# Tuning a minibinder against a Clavibacter acetyltransferase

The starting design was an 88-residue minibinder that rested two helices and an extended loop against an amino acid acetyltransferase from Clavibacter.

Target sequence: MQIDVGHGRSGTDVRRVLEALPDWFGDPDAIDAYVVDAESDRYDSLLASDGTQVLGVALVHRHFPEAAELHLIAVAPEAQGRGIGRLLVERVSADLAASGCAVLSVHTVGPSFDHEPYARTRRFYGRLGFLPLEEHTGLDWSGPTLILVRPLR

Starting design: NEEDADIDPADRDRFVREASSLGLSYGGMKAALRRDPEFRRLVAEYRKKYPARIVNRLIKRVEKSVSGALRSFGTALYPPKKSAAAAQ

Modelled complex:
């Protein structure tokens, strides 16, 4: 089945996808907040679909004409391992570049905090050309945050 | 004693680090963290040295910190633990 990625908003699909991922989003307050974000015009919203259901979601916050942040990216558990995360990042990046955006950033757990699942997250972004910019303690949480940047060219 | 400023900074930092690692592994689900045997052992260790009110503040600090991480690190592309059934 071919995966189509396009612009679209669905708080219902965001909730369904995140609720299926309790080891990442076990906190219902965090899910509620992302569902609100998914329906907000503050964020660009993208959906990955196989034609019958939404399998992946991304929310993008364009802070400046030159710079955007990947706010949420999640893939339904049954669809993981199929490259859908890459398809979402590549479509987001292409649309941003076409509109004059120069960089796409993302926040994640910093490497000075030893936590294997987030090391996998950093490796995912590294494979897609995200470069480490800065690590800060206490920025988003009590531990380290790594800011990664993907040049859009 | 109700002196957060009097808790040994190394003890505070260790608790926050270890408990946050567990909390992240449960996606911030408080009930799951509180049932975790390693978390329970850590809490019991600290309750031998510090009053319950100080340890409870550390737990709440961890829960708040993990919640902040979830709101800022919105990436979920694979299971947090490798599946033993997949075996590669």
């Amino acid at each position: 089945m071919q995966i189509d990625v396009g612009h679209g908003r669905s708080g219902t699909d965001v909730r369904r996808v995140l609720e299926a991922l309790p080891d990442w989003f076990g906190d219902p307050d965090a899910i509620d907040a992302y569902v609100v974000d998914a329906e907000s015009d503050r964020y660009d919203s993208l959906l990955a679909s196989d034609g019958t259901q939404v399998l992946g979601v991304a929310l993008v916050h364009r802070h400046f004409p030159e710079a955007a942040e990947l706010h949420l990216i999640a893939v339904a558990p049954e669809a993981q391992g199929r490259g859908i995360g890459r398809l979402l990042v590549e479509r987001v990046s292409a649309d941003l570049a076409a509109s004059g955006c120069a960089v796409l950033s993302v926040h994640t757990v910093g490497p000075s905090f030893d936590h294997e699942p987030y090391a996998r997250t950093r490796r995912f972004y590294g494979r897609l050309g995200f470069l480490p910019l800065e690590e800060h303690t206490g920025l988003d949480w009590s531990g380290p945050t790594l800011i990664l940047v993907r040049p859009l060219r | 004693n109700e002196e957060d400023a009097d808790i040994d900074p190394a003890d505070r930092d260790r608790f926050v680090r270890e408990a946050s690692s567990l909390g992240l592994s449960y996606g911030g689900m408080k009930a799951a963290l509180r049932r975790d045997p390693e978390f329970r052992r850590l809490v019991a260790e600290y309750r031998k040295k510090y009053p319950a009110r100080i340890v409870n503040r550390l737990i709440k600090r961890v829960e708040k910190s993990v919640s902040g991480a979830l709101r800022s690190f919105g990436t979920a592309l694979y299971p947090p633990k490798k599946s033993a059934a997949a075996a590669q």

The binder's first helix set Leu24 against target Phe113, His115, Tyr118 and Trp141, while its fourth helix reached target Tyr34 and Ser142. In the loop that followed, binder Phe73 nestled between target His107, Thr108, Val109, Asp140, Trp141 and Thr145. Binder Gly74 and Ala76 formed backbone hydrogen bonds with the target strand carrying Ile73 and Val75.

All structures here were predicted and all outcomes computed from the modelled interface, with nothing measured. Each step mutated the best design so far, called the reference, and was compared with it.

## Step 1: D13E

D13E sharply reduced predicted binding. Binder Asp13 had no stable contact with the target, and glutamate keeps its charge, yet the variant could not be placed reliably. The contacts do not explain this result.

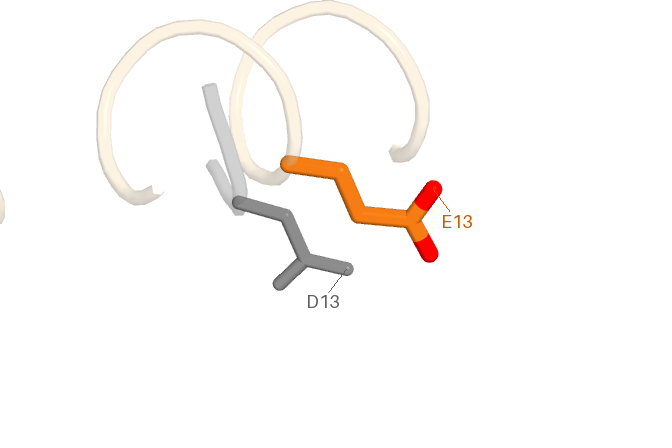
D13E overlaid on the reference pose, with the old side chain gray and the new one orange; target residues, blue in these close-ups, are too distant to appear here. Only one of the repeated predictions is pictured each time, with dashes for its possible hydrogen bonds; the text goes by what most predictions agree on, which may be fewer bonds.

## Step 2: Y26K, S65I and R71V

The predicted effect of Y26K, S65I and R71V was strongly negative. In the reference, binder Ser65 hydrogen-bonded to target Ser142, binder Arg71 formed a salt bridge with target Asp37, and binder Tyr26 only grazed the surface. Isoleucine and valine cannot make those side-chain bonds, which may have mattered, but the variant had no dependable pose to inspect.

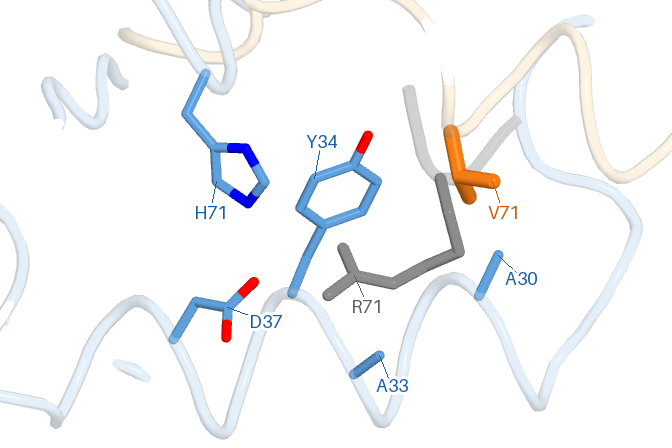
R71V overlaid on the reference pose, near target Ala30, Tyr34 and Asp37.

## Step 3: D13E, S21T, S25D and G68A

Together, D13E, S21T, S25D and G68A improved predicted binding. Binder Asp25 kept the hydrogen bond that serine had made to target His115, and a carboxylate may be the better partner for that ring. Binder Thr21 touched target Phe113 and His115 more lightly than serine had, while Ala68, like glycine, just brushed target Asp140.

Elsewhere, binder Gly74 gained a backbone hydrogen bond to target Tyr34, while binder Arg71 lost its salt bridge and Ser72 its hydrogen bond to target Asp140. No single mutation can take the credit. D13E, still away from the target, was tolerated in this company, and all four were carried forward.

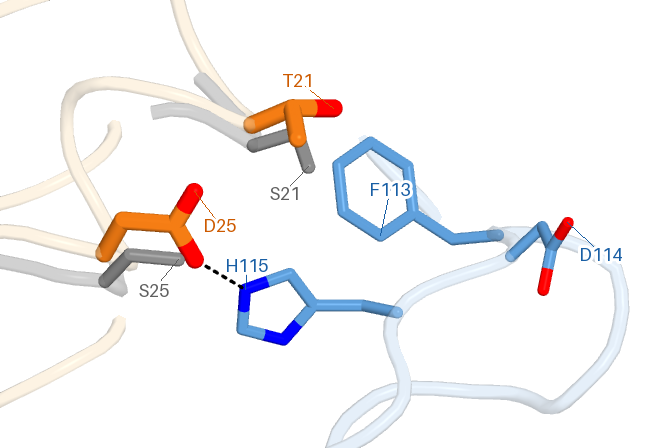
S21T and S25D beside target Phe113, Asp114 and His115.

## Step 4: A69L

A69L left predicted binding essentially unchanged. Binder Ala69 lay against target Trp141, and leucine kept that contact while also reaching target Val109. There seemed to be room for a larger hydrophobic side chain but little reward, so alanine stayed.

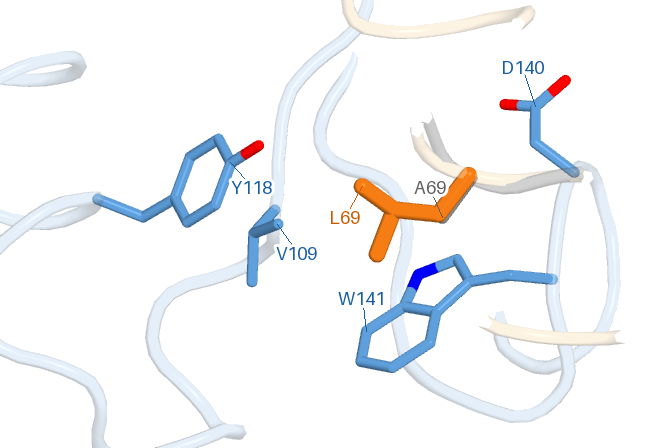
A69L with target Val109, Tyr118, Asp140 and Trp141.

## Step 5: F73Y, A76T and Y78H

The variant with F73Y, A76T and Y78H was far inferior by the score. It had no trustworthy pose, so only the old contacts offer clues. Tyrosine added a hydroxyl to the closely surrounded binder Phe73, and threonine added a branch where binder Ala76 met target Trp24 and Phe25. Either could have caused crowding, while histidine offered a smaller ring to target Arg120 and Phe124.

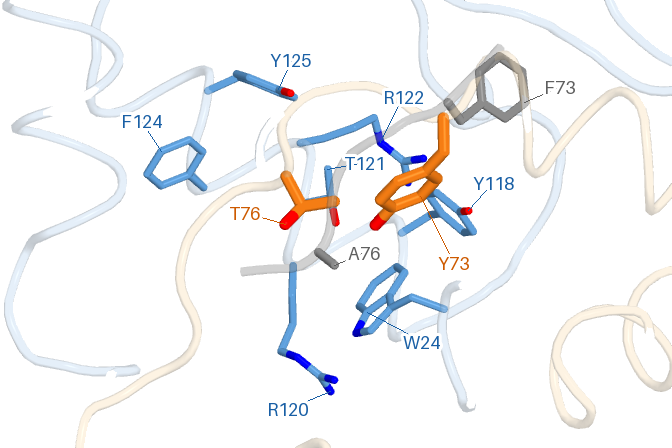
F73Y and A76T overlaid on the reference pose, with target residues including Trp24, Tyr118 and Tyr125.

## Step 6: Y26F, Y78Q and K82Q

Predicted affinity was much lower with Y26F, Y78Q and K82Q. Binder Tyr78 had leaned on target Arg120 and Phe124 and made a backbone hydrogen bond to target Trp24, whereas glutamine managed only glancing contacts. The neighbouring binder prolines, Pro79 and Pro80, also lost interactions. Since binder positions 26 and 82 had little or no contact either way, losing the ring at 78 is the likeliest cause, though it was not tested alone.

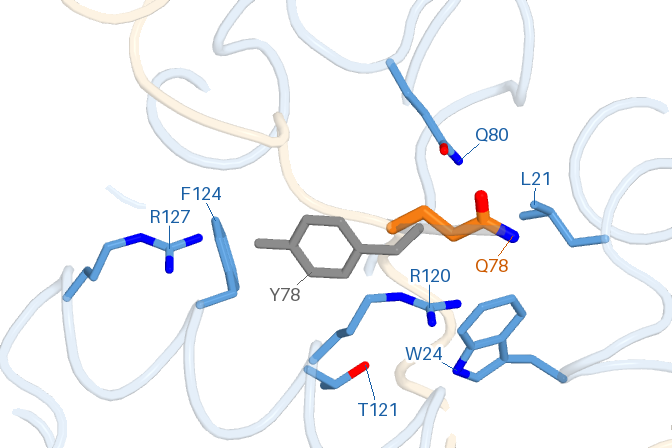
Y78Q among target residues including Trp24, Arg120 and Phe124.

## Step 7: A76M

On its own, A76M greatly reduced predicted binding. Methionine preserved the backbone hydrogen bonds to target Ile73 and Val75 and the packing against Trp24 and Phe25, and it also reached target Leu21 and Ala74. The extra contact did not help, perhaps because the long side chain fitted only with strain in a space suited to alanine.

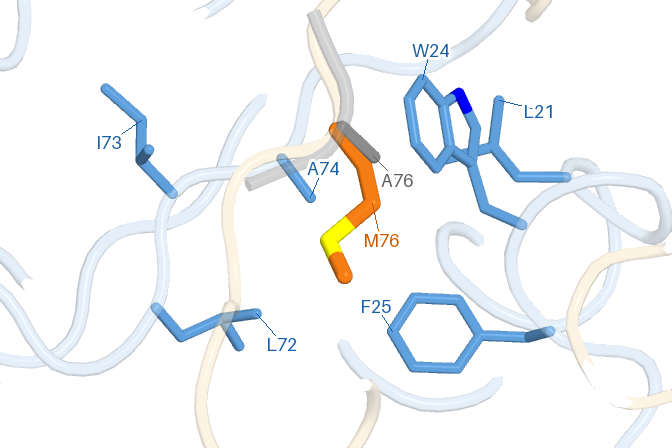
A76M with target Leu21, Trp24, Phe25 and Ala74.

## Step 8: R71W, G74D, P80D and A84E

Combining R71W, G74D, P80D and A84E was expected to reduce affinity severely. No reliable bound arrangement emerged. Binder Gly74 had bonded through its backbone to target Tyr34 and Ile73, an approach that a side chain might obstruct. The new acids at binder positions 80 and 84 could also have repelled nearby target Asp23, and tryptophan added bulk where binder Arg71 had met target Ala30.

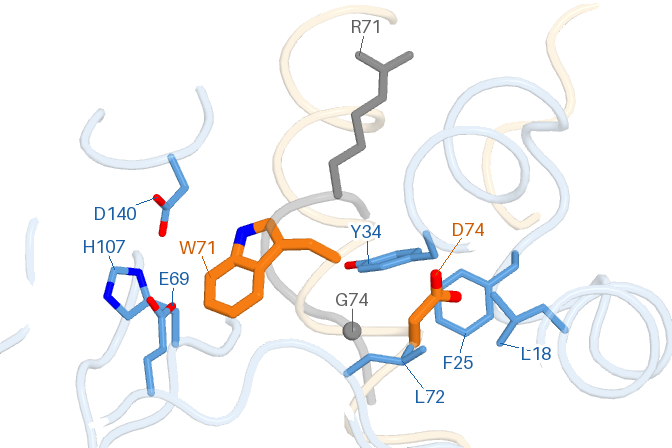
G74D and R71W overlaid on the reference pose, with target residues including Phe25, Tyr34 and His107.

## Step 9: A69Y, F73M and Y78M

A69Y, F73M and Y78M had a strongly negative predicted effect. The binder's placement became uncertain. Flexible methionines replaced two well-packed binder rings, Phe73 and Tyr78, and may have matched their sites poorly. Tyrosine at binder position 69 might also have exceeded the room that leucine found beside target Trp141.

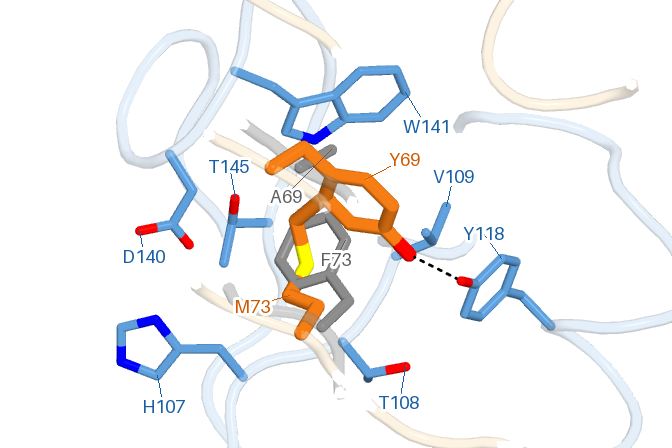
F73M and A69Y near target His107, Val109 and Trp141.

## Step 10: M29N

Predicted affinity was higher with M29N. Both side chains rested against target Gly26, but binder Arg71 shifted from target Ala30 to Ala33, regained its salt bridge with Asp37 and hydrogen-bonded to target His71. A small polar residue may suit this binder loop better, although the local contact does not show why. Asn29 joined the reference.

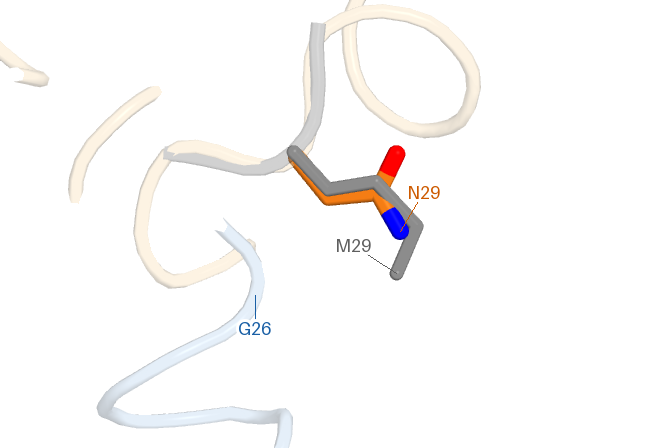
M29N next to target Gly26.

## Step 11: V16G, S65I and S83Y

With V16G, S65I and S83Y, predicted binding fell steeply. Binder Ile65 lay against target Trp141 and Ser142 but gave up serine's hydrogen bonds. Binder Tyr83 made fuller contact with target Asp23. Glycine at 16 may have loosened the binder's first helix, where Ser20 lost contact with target Phe113 and Leu24 with target Tyr118. Either the missing bonds or a looser helix could account for the drop.

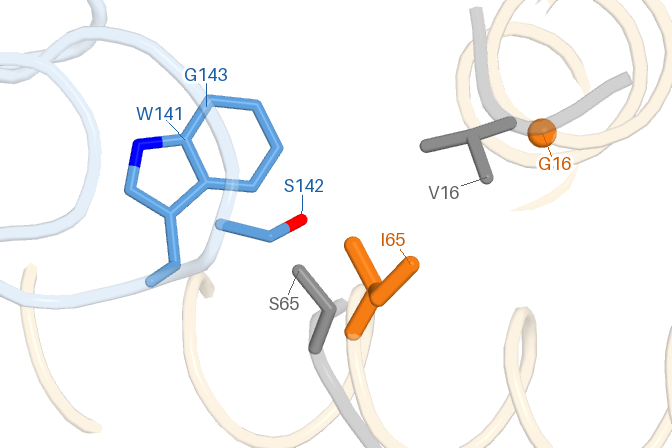
S65I and V16G with target Trp141, Ser142 and Gly143.

## Step 12: T21V, S65Q, F73E and T75A

T21V, S65Q, F73E and T75A produced a far inferior design by the score. It could not be positioned with confidence. Glutamate put a charge where binder Phe73 had touched target Trp141 and Asp140, probably a poor match. Alanine removed the hydroxyl linking binder Thr75 to target Tyr125, and glutamine may have been too long to copy binder Ser65's bonds. Binder Thr21 had made only faint contacts.

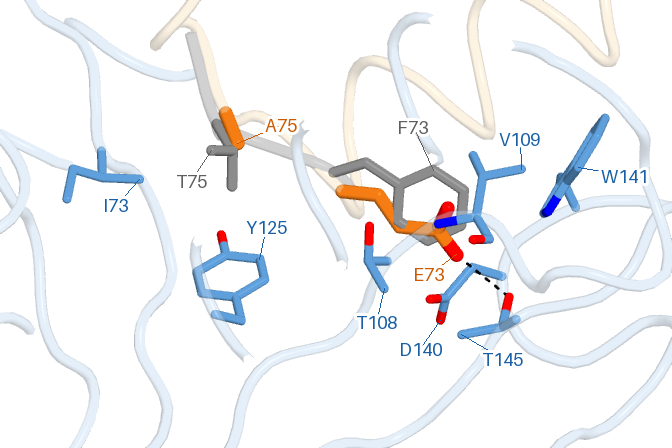
F73E and T75A with target residues including Tyr125, Asp140 and Trp141.

## Step 13: S20A, V55I and S65D

S20A, V55I and S65D reduced predicted binding, though less drastically. Binder Ala20 still met target Phe113, position 55 stayed off the interface, and Asp65 retained the hydrogen bonds to target Ser142 while adding packing there and on Trp141. Binder Pro79 lost its backbone bond to target Arg120. The largely preserved contacts leave the cause unclear.

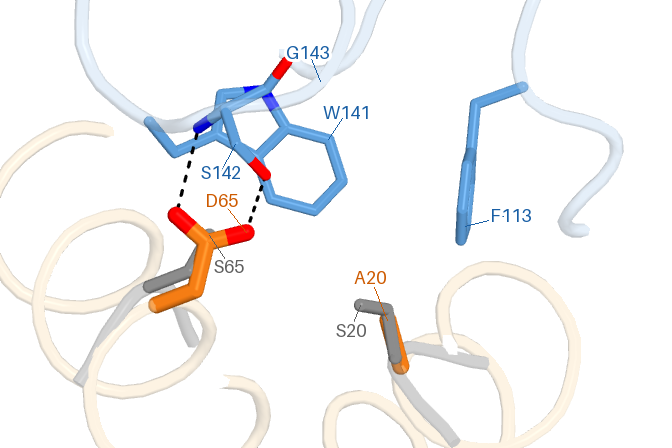
S65D and S20A beside target Phe113, Trp141 and Ser142.

## Step 14: A69G, F73T and L77V

Predicted affinity was far lower after A69G, F73T and L77V, each of which shrank a side chain. Binder Thr73 reached only target His107 and Thr108, and Gly69 scarcely met target Trp141. Binder Val77 kept most of leucine's contacts, while Tyr78 shifted and lost a hydrogen bond to target Pro117. Thinner packing around target Trp141 is a plausible explanation.

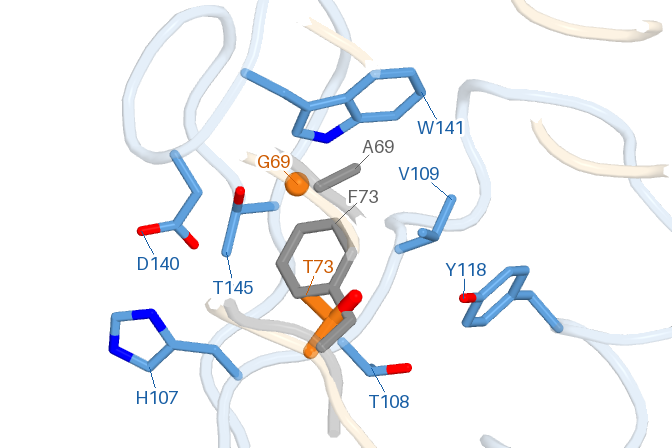
F73T and A69G with target His107, Thr108, Val109 and Trp141.

## Step 15: V16E, R71K and P80G

The predicted effect of V16E, R71K and P80G was positive. Binder Lys71 gave up arginine's bonds to target Asp37 and His71 and settled against target Asp29 and Ala30, keeping its backbone bond to Tyr34. Binder Glu16 had no lasting contact.

Binder Gly80 lost most of proline's packing, but Lys82 and Ser83 gained hydrogen bonds to target Asp23. Glycine's flexibility may have let that segment approach, although the mutations were not tested separately. All three were kept.

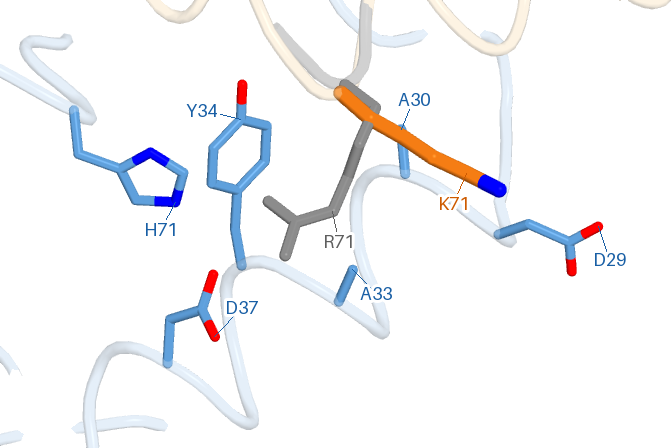
R71K among target Asp29, Ala30, Tyr34 and Asp37.

## The final design

The design from step 15 was the best overall and far superior to the start by the score. It carried D13E, V16E, S21T, S25D, M29N, G68A, R71K and P80G.

Final sequence: NEEDADIDPADRERFEREASTLGLDYGGNKAALRRDPEFRRLVAEYRKKYPARIVNRLIKRVEKSVSAALKSFGTALYPGKKSAAAAQ

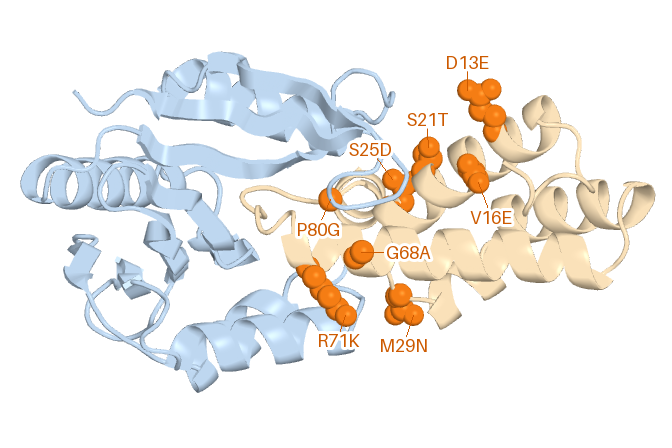
The final complex, with the target pale blue, the binder pale orange and side chains that differ from the start as orange spheres.

## What this target wants from a binder

The predictions favored keeping the binder's central loop intact: Phe73 as a nonpolar ring beside target Trp141, small Gly74 and Ala76 along the target strand, Thr75's hydroxyl toward target Tyr125, and hydrophobic Leu77 and aromatic Tyr78 against target Phe124. Only Ala76 was mutated alone, so the other preferences are inferences.

Around that loop, the best models retained binder Leu24 on the target's aromatic patch, Gly27 for backbone bonds and Ser65 as a small polar partner for target Ser142. They also placed binder Asp25 by target His115 and preferred asparagine to methionine at binder position 29. Position 69 accepted alanine or leucine, and 71 accepted arginine or lysine.

The predictions argued against bulk at binder position 76, and against combinations that replaced Ser65, Gly74 or the rings at 73 and 78. They favored adjusting the edges of the interface while leaving its core alone.